# Fitting a helical minibinder to inosine-5'-monophosphate dehydrogenase

This largely helical site on inosine-5'-monophosphate dehydrogenase from Nitrospirota mixes greasy side chains with polar and charged ones. Covering the first kind is favorable, but stripping water from the others has a cost, and a binder must manage both.

Target sequence: MRATEYFVHACDPKTLVVRQIMEDAVVRVSPGASAMHVAEVLSDHTFGSLPVVEADGTLRGLVTEFDLLRAVEQGHDLRNITAADIMTTNVITATEEMPLMDLIHLLQERHLIRVPVVKDHKLIGMVARRDVVFAYVKARATYWP

Starting minibinder, 63 residues: DEELYELIEKFADKAYEGYKKGELTEKEYAEILKRLFEGLLEHVNLDEDEKYLIKFVINELQR

Modelled complex:
């Protein structure tokens, strides 16, 4: 049986949902983490945002590189302020069952690169524009090889 | 057209293998994928949802 037959019938990327494409091993920080620590974590990775999460997994906020820059511009010493002090609390999130098409609309309409995935107030993953691209390519490549 | 699908699928697989082997840079791989998906969009009768999805992917590959 040829892999191409599966590509046409079995692997329709439009039917994907967020949990199938999201990153579930999510680098995160506690609300009490210093802003300097947040900066170090962001500098060590390719993503530009970091979820702020309680010990019980509850999503409290999101810190971006812009939030760090703003804190420095305001004269703050990043060693003396915390993730909680600089984070955005009005966080736009996705659900694990959100259809891929709805995720694309959300990312486009709200001008977002990367959003937390939440279930019962708990952070369960992150999903980015890049994940949509990789999922689409993988769906096509899996069945076109 | 199924023949066009099969050709695009074959070229996409070849590009992926080249990328895995380090024979293509990430940028070169993205350009090949973009061209393949543009071909799919132009020459295959896709429903509106898949057109939207492919256009999103093409735009991301250009970045």
């Amino acid at each position: 049986m040829r892999a191409t037959e599966y590509f046409v019938h079995a692997c329709d990327p439009k039917t994907l949902v967020v949990r199938q494409i999201m990153e579930d091993a999510v680098v995160r920080v506690s609300p009490g983490a210093s802003a300097m620590h947040v900066a170090e974590v962001l500098s060590d990775h390719t993503f530009g945002s970091l979820p702020v999460v309680e010990a019980d997994g509850t999503l409290r906020g999101l810190v971006t590189e812009f939030d760090l820059l703003r804190a420095v511009e305001q004269g703050h010493d990043l060693r003396n302020i915390t993730a909680a002090d600089i984070m955005t609390t009005n966080v736009i999130t996705a659900t694990e069952e959100m259809p891929l098409m709805d995720l694309i609309h959300l990312l486009q309409e709200r001008h977002l690169i990367r959003v937390p995935v939440v279930k019962d107030h708990k952070l369960i993953g992150m999903v980015a524009r890049r994940d949509v691209v990789f999922a689409y390519v993988k769906a096509r490549a899996t069945y076109w090889p | 057209d199924e023949e066009l699908y099969e050709l695009i699928e074959k070229f996409a697989d070849k590009a992926y293998e080249g990328y895995k082997k380090g024979e293509l840079t990430e940028k070169e791989y993205a350009e090949i994928l973009k061209r393949l998906f543009e071909g799919l969009l132009e020459h295959v009768n896709l429903d509106e949802d898949e057109k939207y999805l492919i256009k999103f992917v093409i735009n991301e590959l250009q970045r």

All structures and binding outcomes here are computational estimates, and none was measured. Each candidate was made from the best design so far, the baseline, and compared with it. Residues belong to the binder unless marked as the target's.

## 1. E9D

E9D left the modelled chance of binding about the same. It shortened an acidic side chain in helix 1, but neither version could be placed reliably on the target, leaving no contacts to compare. The start remained the baseline.

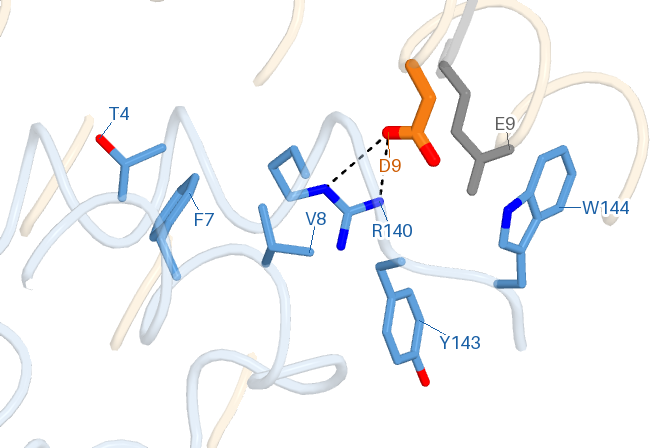
E9D is shown with the old side chain gray, the new one orange, and target residues, including R140, Y143 and W144, blue. Dashes in these pictures mark polar contacts in a single prediction; the text counts only contacts that most of the models share.

## 2. A12I, A30F, L40E, Y52E

Together, A12I, A30F, L40E and Y52E made binding more likely, by the model, and a defined interface appeared. In helix 1, I12 lay against target R140 and A141. In helix 2, F30 met target F134, and E40 formed a salt bridge with target R140. In helix 3, E52 touched target M101 and hydrogen-bonded to target H105. All four were carried forward, though this candidate could not apportion the credit.

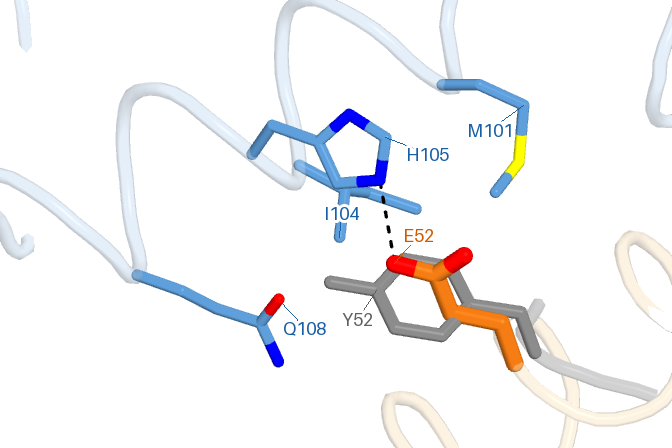
Y52E is shown with target M101, I104, H105 and Q108.

## 3. D13L, D49I, E52Y, F56S

The candidate with D13L, D49I, E52Y and F56S was predicted to be far less likely to bind and was discarded. It had no dependable placement. D49 had only grazed the target, but D13 and E52 had hydrogen-bonded to target T142 and H105, respectively, and F56 had covered target I104, Q108, R129 and V132. Any of these losses could have mattered.

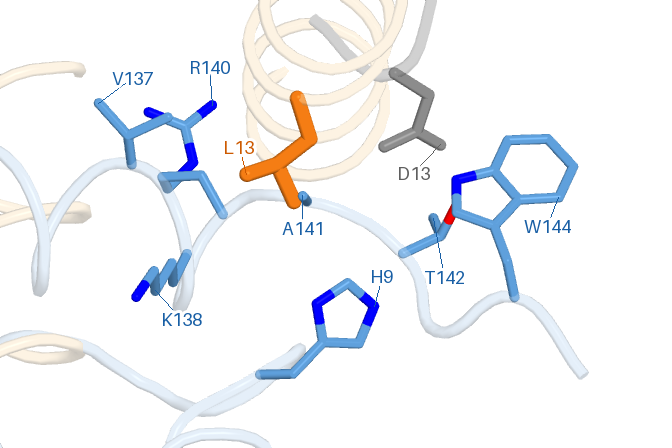
D13L is overlaid on the earlier pose, near target R140, A141 and T142.

## 4. F37M

F37M made binding far less likely in the model, so F37 stayed. Its ring had rested on target Y136 and V137 from helix 2, whereas methionine gave no convincing arrangement. A flexible chain, though also nonpolar, probably could not replace that broad, rigid face.

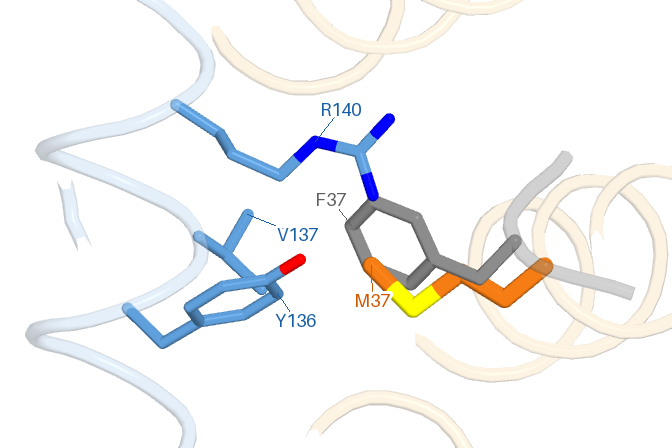
F37M appears beside target Y136, V137 and R140.

## 5. I12D

With I12D, the predicted likelihood of binding fell, and the baseline stood. Isoleucine had packed against target R140 and A141, while the aspartate version could not be positioned with confidence. Despite the nearby positive charge, this spot seemed to want nonpolar bulk, which can lie along an arginine's hydrocarbon stem.

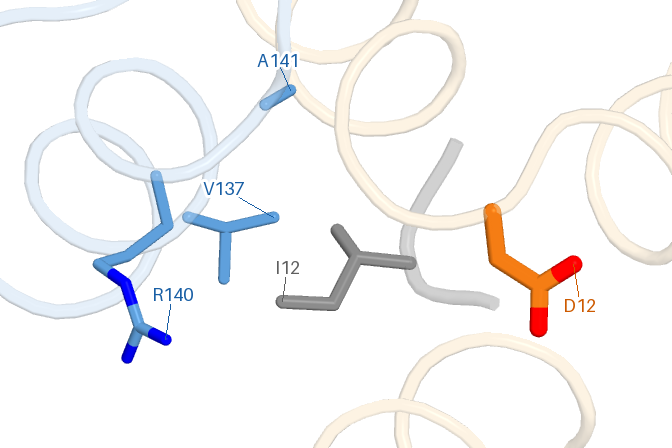
I12D is laid onto the earlier pose, with target V137, R140 and A141.

## 6. L53I

L53I was more likely to bind, by the model, and became the baseline. This helix 3 position kept target L100, M101 and Y136, traded target P13 for K14, and added target I104. Neighboring I54 also reached target Y136. Branching closer to the backbone apparently suited this hydrophobic patch.

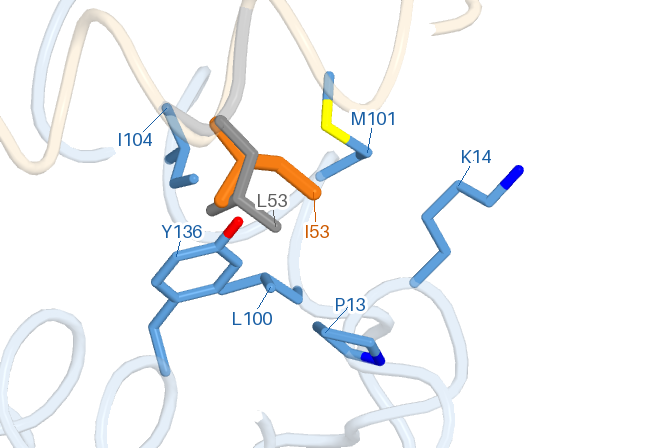
L53I is shown among target P13, K14, L100, M101, I104 and Y136.

## 7. E50K

The model rated E50K far less likely to bind, and it was dropped. In helix 3, E50 had touched target K14 and hydrogen-bonded to target Y136. Lysine lost that bond but stayed against target K14, where the two positive charges probably repelled.

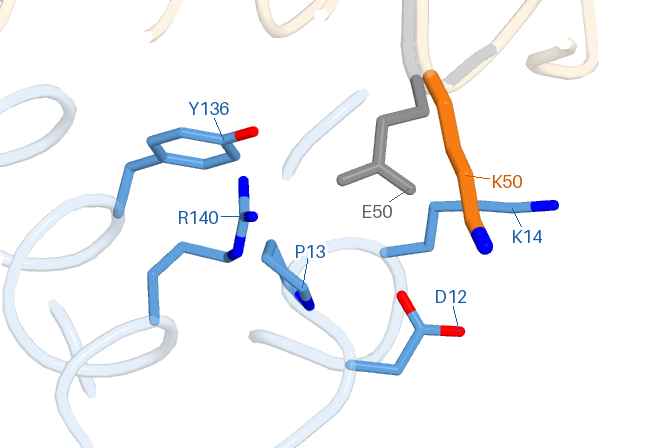
E50K appears with target D12, K14, Y136 and R140.

## 8. E50Y, I53M, I54Q, F56Y

Combining E50Y, I53M, I54Q and F56Y sharply lowered the computed chance of binding, and none was kept. The original helix 3 residues had covered a stretch including target K14, I104, V132 and Y136, and no reliable complex remained. Altered shape, added polarity at 54 and 56, or the lost charge could each have contributed.

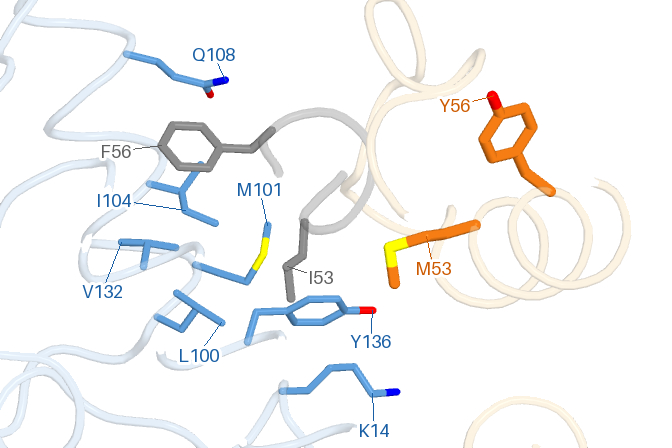
I53M and F56Y are overlaid on the earlier pose, near target M101, I104, V132 and Y136.

## 9. D13V

D13V raised the predicted likelihood of binding and was adopted. D13, in helix 1, had hydrogen-bonded to target T142 and the backbone of target Y143; valine instead packed against target A141 and W144. Y16 gained contacts with target K138, A141 and T142, while Y5 and E9 lost theirs with target R140. The new packing seemingly outweighed the lost hydrogen bonds, which must always compete with water.

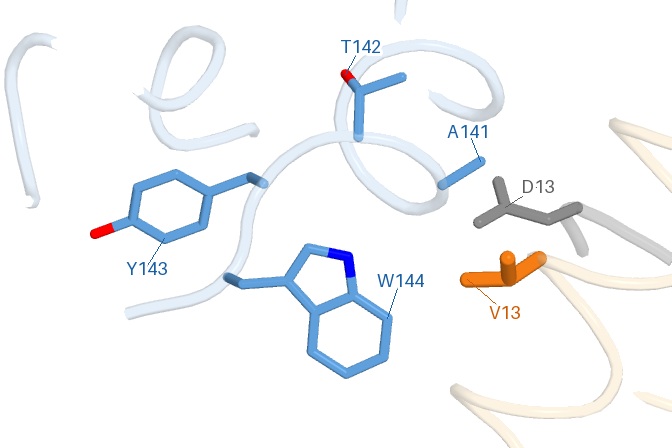
D13V is shown with target A141, T142, Y143 and W144.

## 10. E52D, I54E, F56V, V57I

With E52D, I54E, F56V and V57I, binding became far less likely by the model, so the baseline held. No trustworthy placement emerged. Shorter side chains at 52 and 56 may have fallen short of target H105 and I104, and position 54 brought a charge to where I54 and V57 had met target Y136. These effects could not be separated.

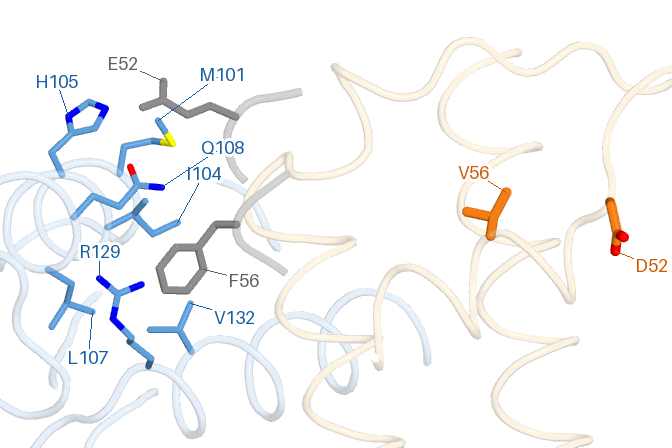
F56V and E52D are laid onto the earlier pose, with target I104, H105, Q108 and V132.

## 11. Y16Q

Y16Q was predicted to be less likely to bind and was set aside. The helix 1 tyrosine had lain across target K138, A141 and T142, whereas glutamine only brushed target V137, K138 and A141. Y5 regained target R140, and R63 moved away from the like-charged target R129, but apparently neither made up for the ring.

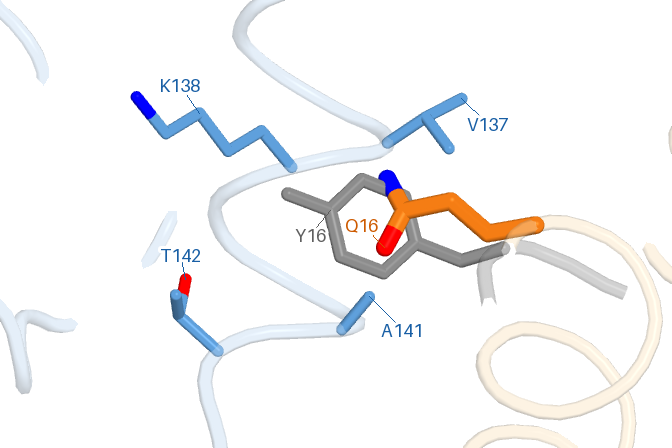
Y16Q appears beside target V137, K138, A141 and T142.

## 12. Y29L, E60D, L61A, R63M

Y29L, E60D, L61A and R63M together cut the modelled chance of binding steeply and were rejected. The binder's position became uncertain. Y29 had scarcely reached target V137, and R63 had sat near the positive target R129. Likelier losses were E60's salt bridge to target R129 and L61's packing against target V133, though neither was isolated here.

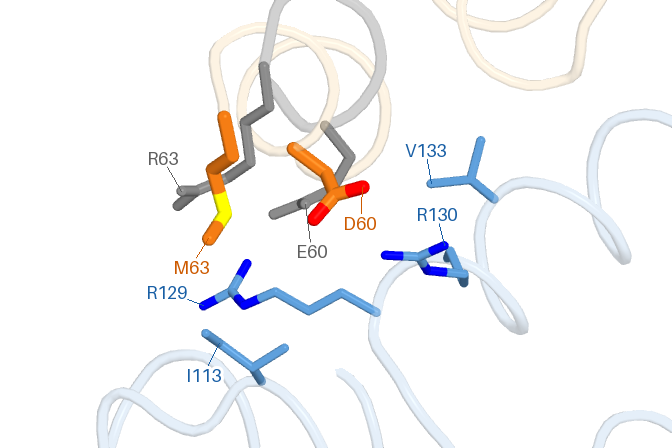
E60D and R63M are shown with target R129, R130 and V133.

## 13. V13K

By the model, V13K was more likely to bind, making it the new baseline. Lysine kept valine's contact with target A141 but lost target W144, and D47 lost a salt bridge to target K14. These contacts do not explain the gain.

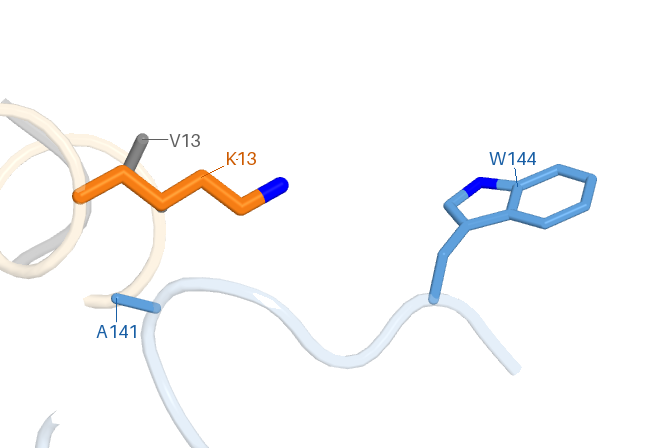
V13K appears with target A141 and W144.

## 14. K13R, E40Q, E50Y, E60D

Predicted binding was far less likely after K13R, E40Q, E50Y and E60D, and none was retained. K13 had touched target A141, while E40, E50 and E60 had formed salt bridges with target R140, K14 and R129, respectively. Removing two acids and shortening the third may explain why no clear interface survived.

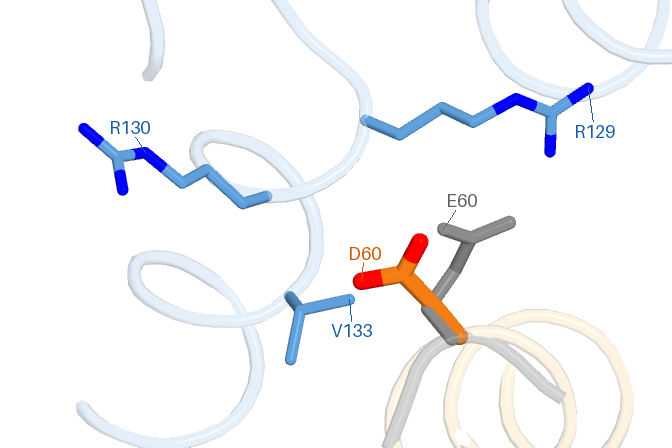
E60D is shown beside target R129, R130 and V133.

## 15. Y16H, E40V, E50W, E60K

The set Y16H, E40V, E50W and E60K was also far less likely to bind in the model, leaving the baseline unchanged. It found no secure placement. The same three acids were all removed, one by charge reversal, and the ring against target K138, A141 and T142 shrank, so several causes were plausible.

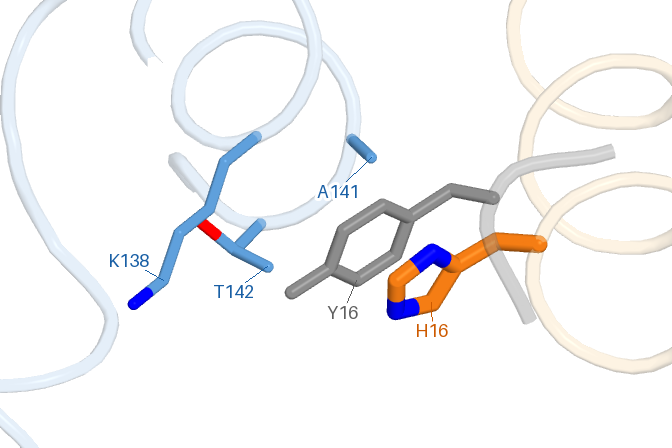
Y16H is overlaid on the earlier pose, with target K138, A141 and T142.

## 16. I12A

I12A, a return to the starting residue, greatly reduced the predicted likelihood of binding, so I12 stayed. Isoleucine had reached target R140 and A141, but alanine made no consistent contact. Y16 also lost target T142, and F37 lost target Y136, although Y5 and D47 gained contacts. The larger side chain thus seemed to support packing beyond its own.

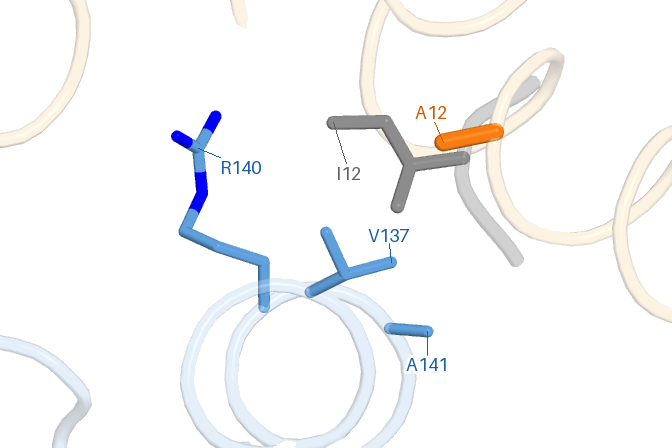
I12A appears near target V137, R140 and A141.

## 17. I54T

I54T left the design less likely to bind, by the model, and was not kept. Packing against target Y136 dwindled to a glancing touch, although D47 regained its salt bridge to target K14. Threonine is branched like isoleucine but was probably too small and polar to cover the ring.

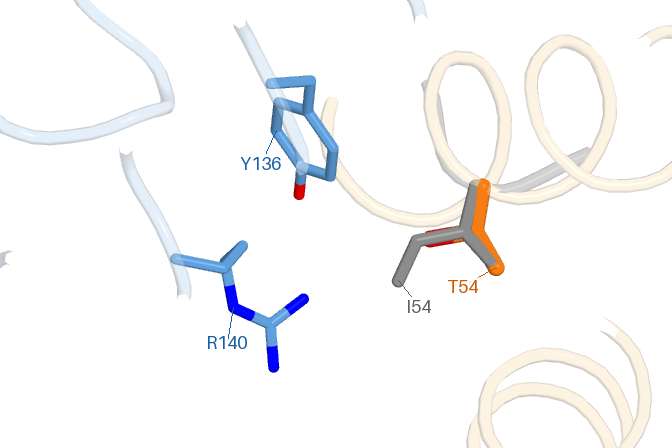
I54T is shown with target Y136 and R140.

## 18. V57L

V57L was computed to be about as likely to bind as the baseline, which kept valine. Leucine extended this helix 3 contact from target Y136 to target V132 and V133, and Y29, D47 and F56 gained contacts. However, I12 lost target A141, and E60 lost its salt bridge to target R129. The changes may have cancelled.

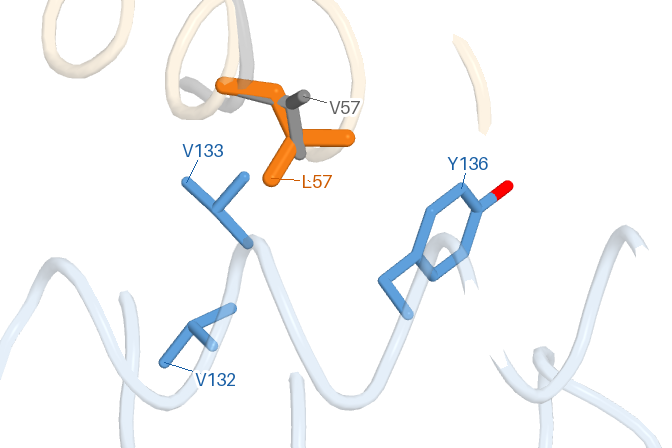
V57L appears among target V132, V133 and Y136.

## 19. E60K

E60K made binding far less likely in the prediction and was discarded. The helix 3 glutamate had packed against target R129 and V133 and paired with that arginine's charge; lysine gave no reliable complex. Since V57L had tolerated losing the salt bridge, repulsion from target R129 probably added to the damage.

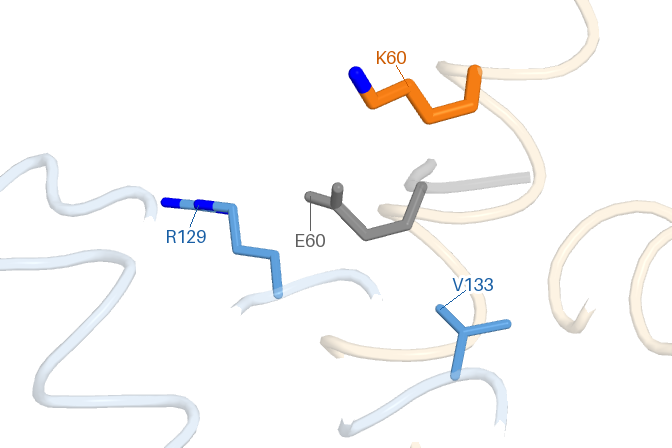
E60K is laid onto the earlier pose, beside target R129 and V133.

## What this target wants

The best design was candidate 13, carrying A12I, D13K, A30F, L40E, Y52E and L53I. It had a confidently predicted interface and, by the model, was far more likely to bind than the start.

Final sequence: DEELYELIEKFIKKAYEGYKKGELTEKEYFEILKRLFEGELEHVNLDEDEKEIIKFVINELQR

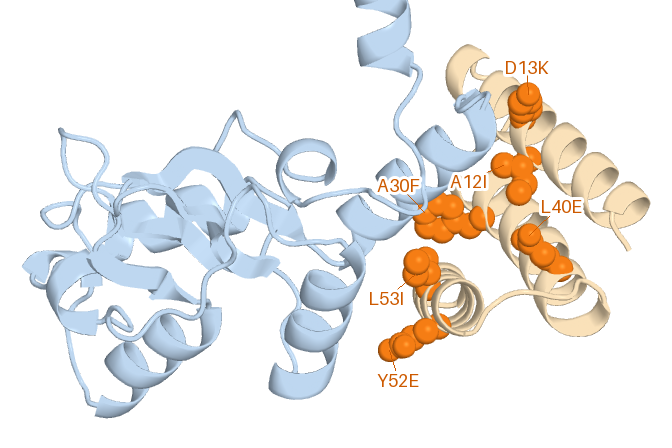
The whole final complex is shown with the target pale blue, the binder pale orange, and side chains that differ from the start as orange spheres.

The predictions favored well-fitted hydrophobic side chains on all three helices. Single mutations supported isoleucine at 12 against target R140 and A141, tyrosine at 16 across target K138, A141 and T142, and phenylalanine at 37 with isoleucines at 53 and 54 around target Y136. Position 57 accepted valine or leucine. F30, F56 and L61 added packing but were never changed alone.

Around that core, the predictions favored glutamates facing positive charges, most clearly E50 at target K14 and E60 at target R129. E40 at target R140 and E52 at target H105 were tested only in combinations. Position 13 did best with lysine, for unclear reasons.

The model argued against lysine at 50 or 60, small or polar residues at 12 or 54, and swapping the rings at 16 or 37 for flexible chains.